The starting design was a nanobody set against a bacterial YbjN domain-containing protein, with all three of its binding loops (CDRs) touching one helix of the target.

Target sequence: MNNLLWDLVAVTTTSWAADADSGVVWAGEFDGRRGVRLVQDCRDATTVWFETGDITLRFDAHLFGRTDDVDLQRRFLKFNHKSWPVAVSFDRREDVYLTGRIPAAAVDADMLGVIVGAIHDGVERLFPHCLAAARRGRETSR

Starting nanobody: QVQLVETGGGLVQPGGSLRLSCTASGFTSSSYGMTWYRQAPGKQRELVAVIQRIVGATNYTDSVRGRFTISRDNTKNMVYLQMNSLKPEDTAVYYCNVYNSDSWGQGTQVTVSS

Computed backbone of the complex, before any changes:
């Protein structure tokens, strides 16, 4: 556990949640992770989780449930080609996440803002396509 | 679709200042972060500055850090680029854009004459 990195993340995320103009409506912790809740236009919200390690800061946000839609999966790969610091990935259950990790030594408050901004914009860009693919799958399986 | 209009460019001497403005309109313009890019003749378009939709986070390419400032007025849906201590290598057409979009405006020319 990196106490200095944790304190930076905790102080920064708390300050965002206290700022009515930030677009962050909650910050807190659960099970050794620091969370922030971001407002979205394409859906109600996104929760971003930070995990601080000695070597890296890890971060993730749930994007969508499992998809078998090949065109959507190709869209994820095309998104990843241009994207930093997050990429689209699947977890063990094949739920879709925006995830990333960066060296702990590279993290300051501005970088934390870049991370949550990239997640916010990634969700805005991709989530509508996830919904469209899910609707196509239901229509073809009838 | 997003429509982007850049203004505020001009001819300026080295060491001078300019303020660029970007007006974005369209269905999704207020949902994203905004960026400034520039393109000098014969070169690829390069990122200059970014301001995020949430938390107000900003970042800059190294060649402009400390000289340029990106800002946003959410009530007017406008984004600005304050350029100080201008150098001849800053000469380019400047474009604003919505994060990771293929939509581009006409840009605004900045010329720094030595």
């Amino acid at each position: 556990m990196n106490n200095l990195l944790w304190d930076l993340v905790a102080v920064t995320t708390t300050s965002w949640a206290a700022d009515a103009d930030s677009g962050v409506v909650w910050a807190g912790e659960f099970d050794g992770r620091r969370g922030v809740r971001l407002v979205q236009d394409c859906r109600d919200a996104t929760t971003v989780w930070f995990e601080t390690g000695d070597i890296t800061l890890r971060f993730d946000a749930h994007l969508f449930g499992r998809t078998d839609d090949v065109d959507l999966q190709r869209r994820f790969l095309k998104f990843n080609h241009k994207s930093w610091p997050v990429a689209v990935s699947f977890d063990r259950r094949e739920d879709v996440y925006l995830t990333g990790r960066i060296p702990a030594a590279a993290v300051d408050a501005d970088m934390l803002g870049v991370i949550v901004g990239a997640i916010h914009d990634g969700v805005e860009r991709l989530f509508p396509h996830c919904l469209a693919a899910a609707r196509r799958g239901r229509e073809t399986s009838r | 679709q997003v429509q982007l209009v850049e203004t505020g460019g001009g001819l300026v001497q080295p060491g001078g200042s300019l303020r660029l403005s970007c007006t974005a309109s369209g269905f999704t313009s207020s949902s994203y972060g905004m960026t400034w890019y520039r393109q000098a003749p014969g070169k690829q378009r390069e990122l200059v500055a970014v301001i995020q939709r949430i938390v107000g986070a900003t970042n800059y390419t190294d060649s402009v850090r400390g000289r340029f400032t990106i800002s946003r007025d959410n009530t007017k849906n406008m984004v600005y680029l304050q350029m100080n201590s201008l150098k001849p290598e800053d000469t380019a057409v400047y474009y604003c854009n919505v994060y990771n979009s293929d939509s581009w405006g006409q840009g605004t020319q900045v010329t720094v004459s030595s």

All structures and outcomes here are computed predictions, and none has been tested in the lab. Residues are numbered sequentially along each chain, not by an antibody scheme.

CDR2 covered the more hydrophobic end of the site. Its Gln52, Arg53, Ile54 and Ala57 lay along the target helix from Gly113 to His120, while Val55 nestled against the target's Trp16, Gly113 and Val116 and made a backbone-to-backbone hydrogen bond with Ser22. The other loops met the charged end. In CDR1, Ser31 hydrogen-bonded to the target's Asp41, Tyr32 rested on Asp121, Glu124 and Arg125, and the Gly33 backbone bonded to Asp121. In CDR3, Tyr99 leaned on the same aspartate and made a backbone hydrogen bond to the target's Arg125. Each step mutated the best design so far, called the parent, and was compared with it.

Step 1, G33K/V55E, was predicted to weaken binding. The variant had no reliable pose, so any explanation rests on the parent. Glutamate brought a charge to the hydrophobic patch around the target's Trp16 and Val116. Lysine might seem a good partner for the target's Asp121, but the binder's backbone already bonded to that residue, perhaps leaving little room for a long side chain.

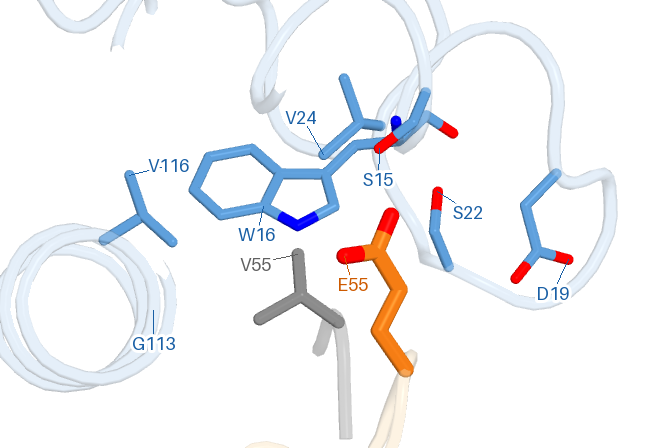
V55E laid onto the parent's pose near the target's Trp16, Ser22 and Val116, with the old side chain in gray, the new one in orange and target residues in blue. Each close-up shows one of several predicted models, with close polar atoms joined by dashes; a bond that most other predictions lack is treated as absent in the text.

Step 2 tried G33R/S101T, which ranked lower than the parent. Again the nanobody could not be placed with confidence. Its Ser101 had only grazed the target's Arg125, so crowding from arginine at position 33 seems the likelier cause, although the mutations were not separated.

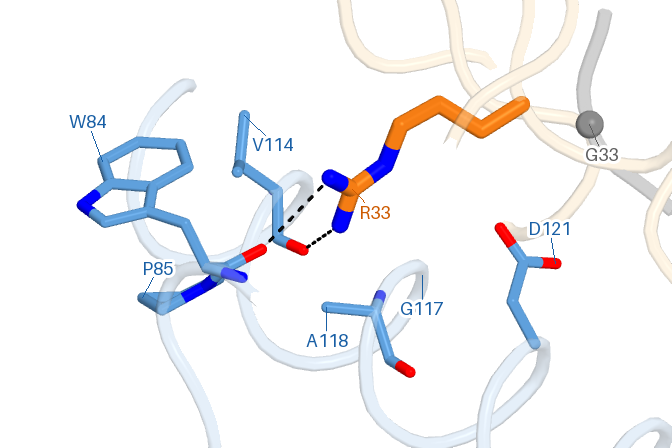
G33R with the target's Trp84, Gly117, Ala118 and Asp121.

With Q52Y/I54V in step 3, predicted affinity increased greatly. Gln52 had touched only the target's Gly117, whereas tyrosine spread across Val114, Gly117, Ala118 and Asp121. Glycine and alanine leave a low, flat stretch on a helix, which plausibly suits an aromatic ring. The smaller Val54 kept the target's Val116 and His120 but gave up Leu38. Elsewhere, the binder's Asn59 reached Val114 and its Tyr32 left Asp121. The ring is a tempting explanation, but the gain belongs to the pair, and both mutations passed into the new parent.

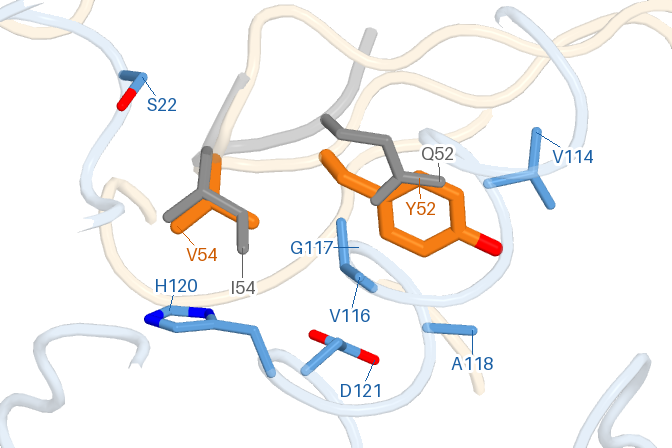
Q52Y/I54V with the target's Val114, Val116, Gly117, Ala118, His120 and Asp121.

In step 4, Y32R/Y52K was predicted to destabilize the complex severely, and no dependable pose emerged. The binder lost one ring from the target's Glu124 and Arg125 and another from the flat stretch around Gly117. Flexible, positive side chains apparently could not replace them, even with acidic residues nearby.

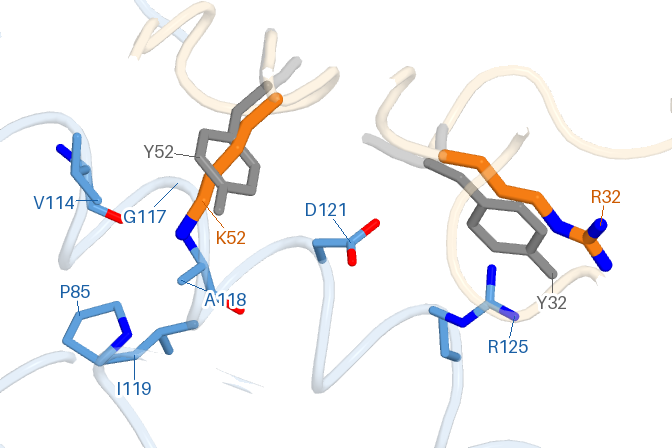
Y32R/Y52K laid onto the parent's pose, with the target's Val114, Gly117, Asp121 and Arg125.

Step 5 introduced V55W/A57I and ranked far lower. Its pose was uncertain, but in the parent both binder residues sat against the target's Gly113, and the Val55 backbone bonded to Ser22. Larger hydrophobic groups help only where there is space, and these may have held CDR2 away from the surface.

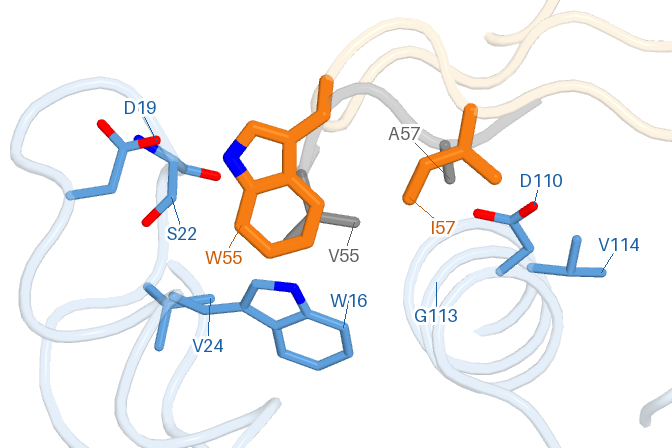
V55W/A57I near the target's Trp16, Ser22, Gly113 and Val114.

Predicted affinity decreased with V55L/N100F in step 6. Leucine still touched the target's Trp16 and Val116 and lay against Ser22, but the backbone hydrogen bond and the Gly113 contact were gone. The binder's Asn100 had rested on the target's Lys82, while phenylalanine found no lasting partner. Other binder residues slipped too: Ser31 from Asp41, Tyr32 from Glu124 and Val54 from Val116. Such scattered losses suggest that the whole nanobody had shifted.

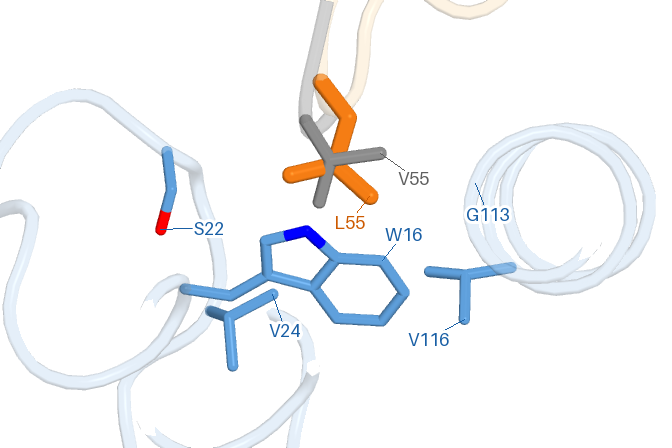
V55L among the target's Trp16, Ser22, Val24, Gly113 and Val116.

Step 7, Y32Q/Y52N, was predicted to weaken binding sharply and gave no trustworthy pose. These were the binder positions changed in step 4, now carrying neutral amides. The similar result suggests that losing one or both rings mattered more than adding charge.

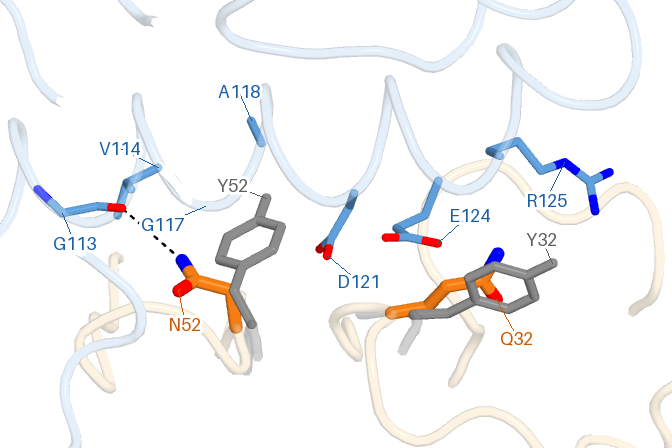
Y32Q/Y52N with the target's Gly117, Ala118, Asp121, Glu124 and Arg125.

N100Y, alone in step 8, left predicted affinity essentially unchanged. Tyrosine kept asparagine's contact with the target's Lys82 and also reached Phe79 and Arg125. The contacts do not explain why this wider footprint brought no benefit, and the parent stayed as it was.

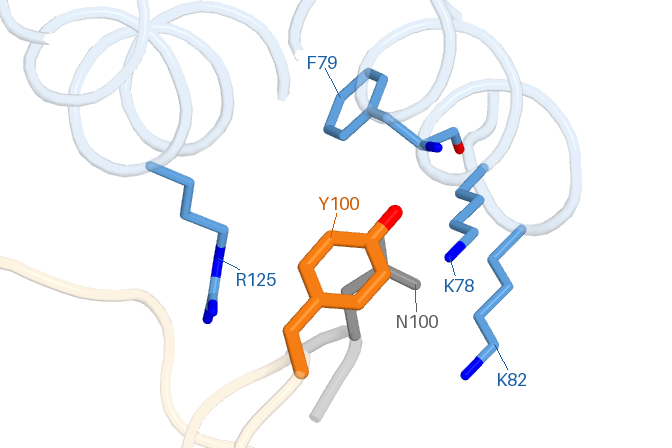
N100Y beside the target's Lys78, Phe79, Lys82 and Arg125.

Step 9 made the single mutation A57T, which ranked lower. Threonine held on to the target's Gly113 and added Val114, but the binder's Tyr52 lost touch with Asp121. A branched, polar side chain may fit less comfortably than a methyl group this close to the helix, so Ala57 remained.

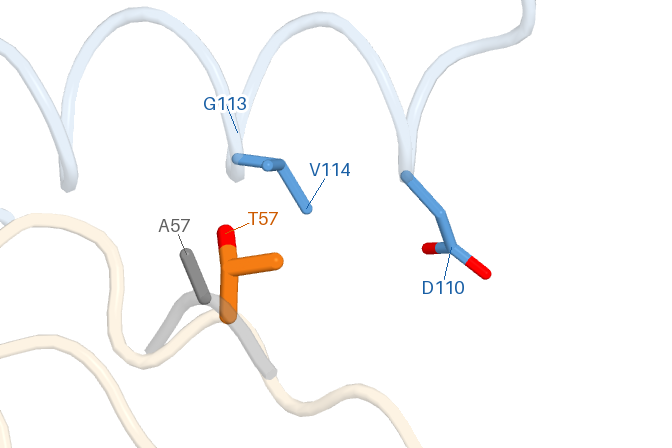
A57T next to the target's Asp110, Gly113 and Val114.

In step 10, Y99I was predicted to strengthen binding. Isoleucine preserved the backbone hydrogen bond to the target's Arg125 and dropped the ring's contact with Asp121, while the binder's Ser31 settled against Asp41. The contacts offer no clear cause, though a more compact side chain may have let the neighboring loops sit better. Ile99 was carried forward.

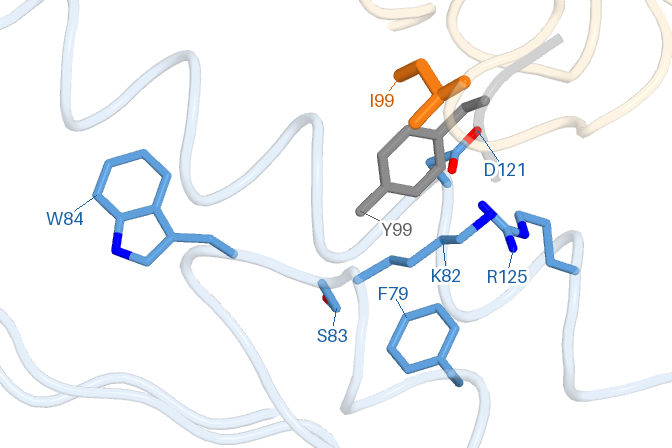
Y99I with the target's Phe79, Trp84, Asp121 and Arg125.

Step 11 combined G33A/N100Y and was predicted to stabilize the complex. Ala33 retained the backbone hydrogen bond to the target's Asp121 and now also pressed against that residue. Where Asn100 had met only the target's Lys82, Tyr100 lay against Phe79, Lys82, Ser83 and Arg125, with a backbone hydrogen bond to Lys82. The binder's Ser31 lost its recent packing against Asp41.

Since N100Y had been neutral in step 8, the gain could reflect alanine filling a small gap, tyrosine fitting better beside Ile99, or both. The two mutations joined the parent.

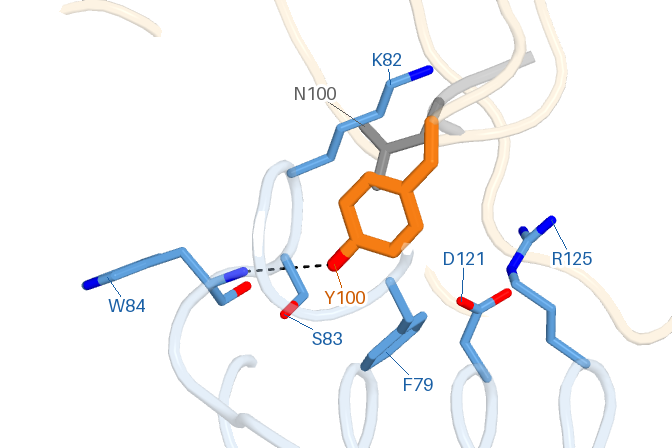
N100Y among the target's Phe79, Lys82, Ser83 and Arg125.

Predicted affinity decreased steeply in step 12, with Y52V/A57Y, and the pose could not be resolved. Valine probably covered too little of the target's Val114, Gly117 and Ala118. A ring at binder position 57 was apparently no substitute, and may have crowded the target's Gly113.

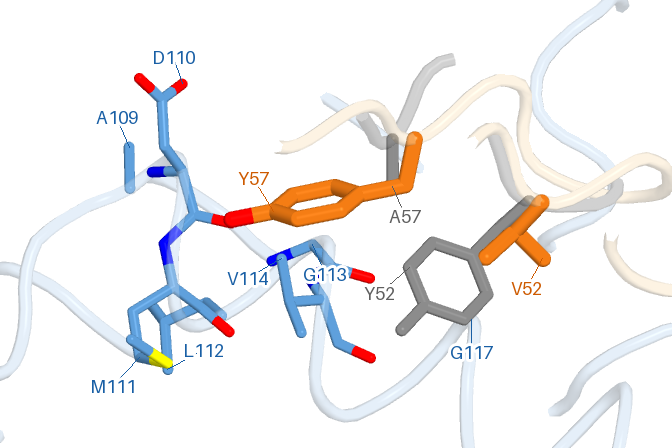
Y52V/A57Y laid onto the parent's pose, with the target's Asp110, Gly113, Val114 and Gly117.

Step 13, V55G/I99Y, ranked far lower and also lacked a reliable pose. Glycine removed the side chain that had sat among the target's Trp16, Ser22, Gly113 and Val116, and probably made CDR2 floppier. I99Y reversed the favorable change of step 10, so both may have contributed.

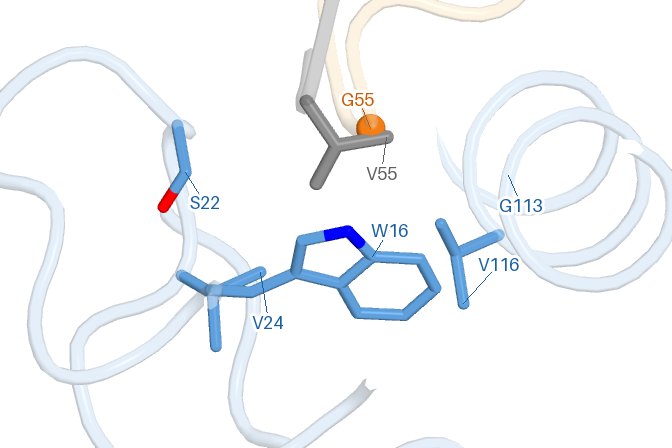
V55G with the target's Trp16, Ser22, Gly113 and Val116.

V55P/Y100L, in step 14, was predicted to destabilize the complex substantially. Proline still met the target's Trp16, Gly113 and Val116, but the hydrogen bond to Ser22 disappeared, as might be expected for a rigid residue with no backbone NH. The neighboring Val54 slid from the target's Val116 to Gly23 and Leu38. Leu100 kept much of tyrosine's footprint, yet lost the target's Arg125 and the backbone bond to Lys82. Hydrophobic contact alone did not seem to be enough.

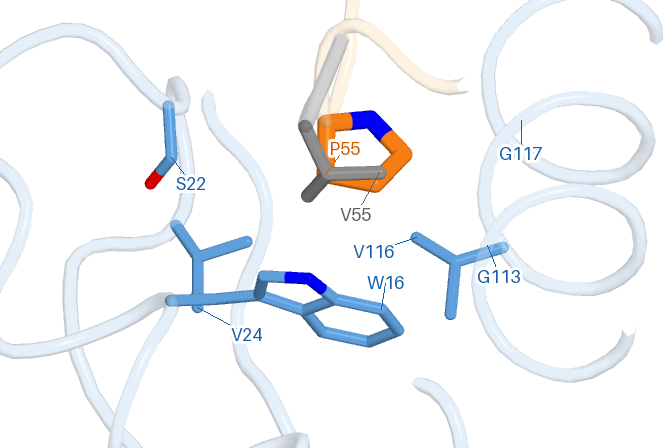
V55P near the target's Trp16, Ser22, Gly113 and Val116.

Step 15 brought Y32R/Y52H, and predicted affinity decreased by a wide margin. Tyr32 had rested on the target's Glu124, but arginine made no persistent contact. His52 hydrogen-bonded to the target's Asp121 and stayed on Gly117, while losing Val114 and Ala118. The backbone bond to the target's Arg125 passed from the binder's Ile99 to Tyr100, and its Ser31 and Ala33 lost packing contacts. The new hydrogen bonds apparently could not pay for the lost coverage.

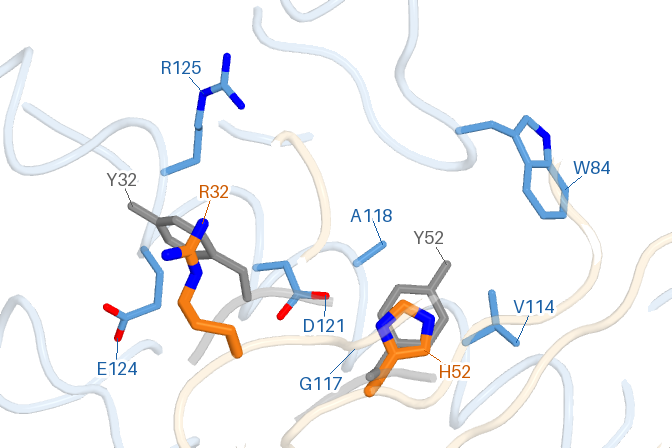
Y32R/Y52H with the target's Val114, Gly117, Ala118, Asp121 and Glu124.

In step 16, I99V was predicted to weaken binding. Valine touched the target's Arg125 but lacked isoleucine's backbone hydrogen bond to it, and the binder's Ser31 came away from Glu124. Removing a single carbon may have been enough to reposition the backbone, so smaller was not simply better here.

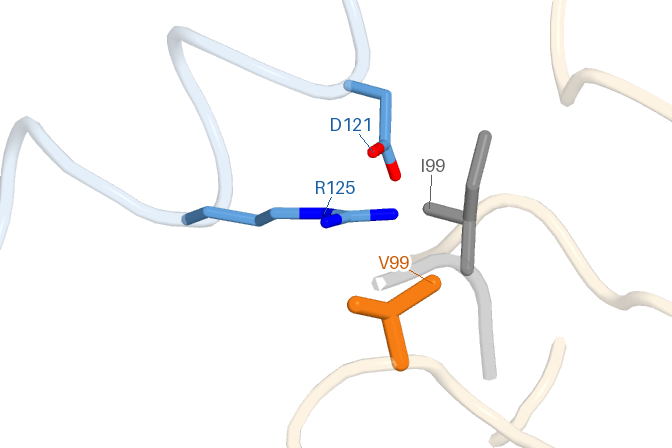
I99V beside the target's Asp121 and Arg125.

Step 17, Y52T/V54I, ranked far lower than the parent. Threonine reached only the target's Gly117, much like the original glutamine, while Ile54 kept Val116 and His120 and added Gly23. The binder's Tyr32 regained Asp121, but Ser31 and Ala33 lost packing contacts and Ile99 lost its bond to Arg125. This nearly reversed step 3 and again suggests a role for the ring, without isolating it.

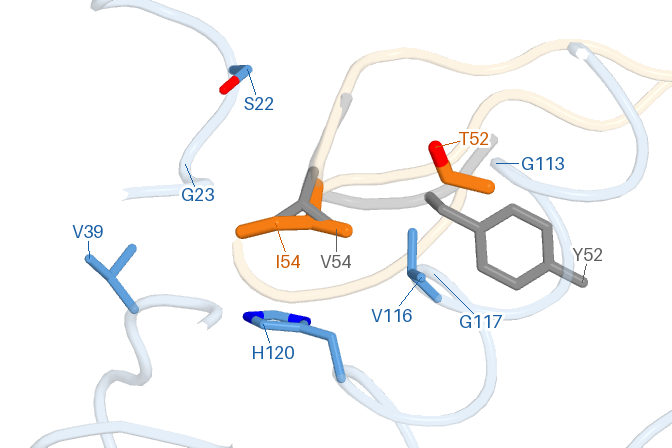
Y52T/V54I with the target's Gly23, Val116, Gly117 and His120.

The best design overall was the parent formed in step 11. It carried G33A/Q52Y/I54V/Y99I/N100Y and ranked far higher than the start. Its interface was predicted with confidence and included a salt bridge between the binder's Asp102 and the target's Lys82.

Final nanobody: QVQLVETGGGLVQPGGSLRLSCTASGFTSSSYAMTWYRQAPGKQRELVAVIYRVVGATNYTDSVRGRFTISRDNTKNMVYLQMNSLKPEDTAVYYCNVIYSDSWGQGTQVTVSS

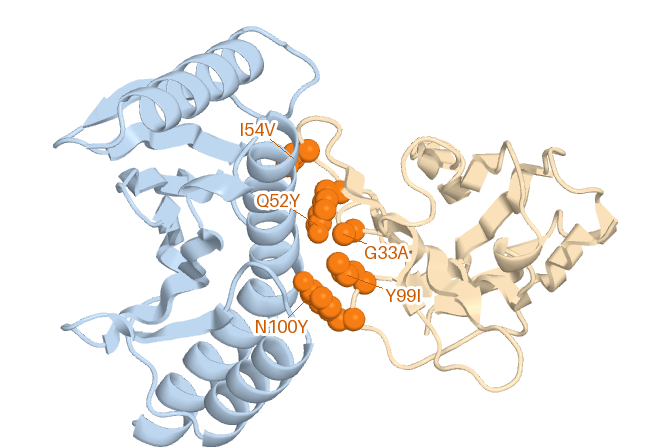
The whole final complex, with the target in pale blue, the binder in pale orange and side chains that differ from the start as orange spheres.

Against this target, the predictions favor a binder whose CDR2 fits closely over the helix around Gly113 and Gly117. That means tyrosine at binder position 52 to cover the flat stretch, valine beside it at 54, and a small alanine at 57. At 55 they favor valine, which meets the target's Trp16 patch while preserving the backbone bond to Ser22. Every variant that replaced Tyr52 or Val55 ranked lower, although each also carried a second mutation.

At the charged end, the predictions favor uncharged side chains that keep the backbone hydrogen bonds to the target's Asp121, Arg125 and Lys82: isoleucine at binder position 99, and alanine at 33 together with tyrosine at 100, with Tyr32 left in place. They argue against long, positive residues at 32, 33 or 52, however inviting the nearby acids look, and against extra bulk at 55 or 57.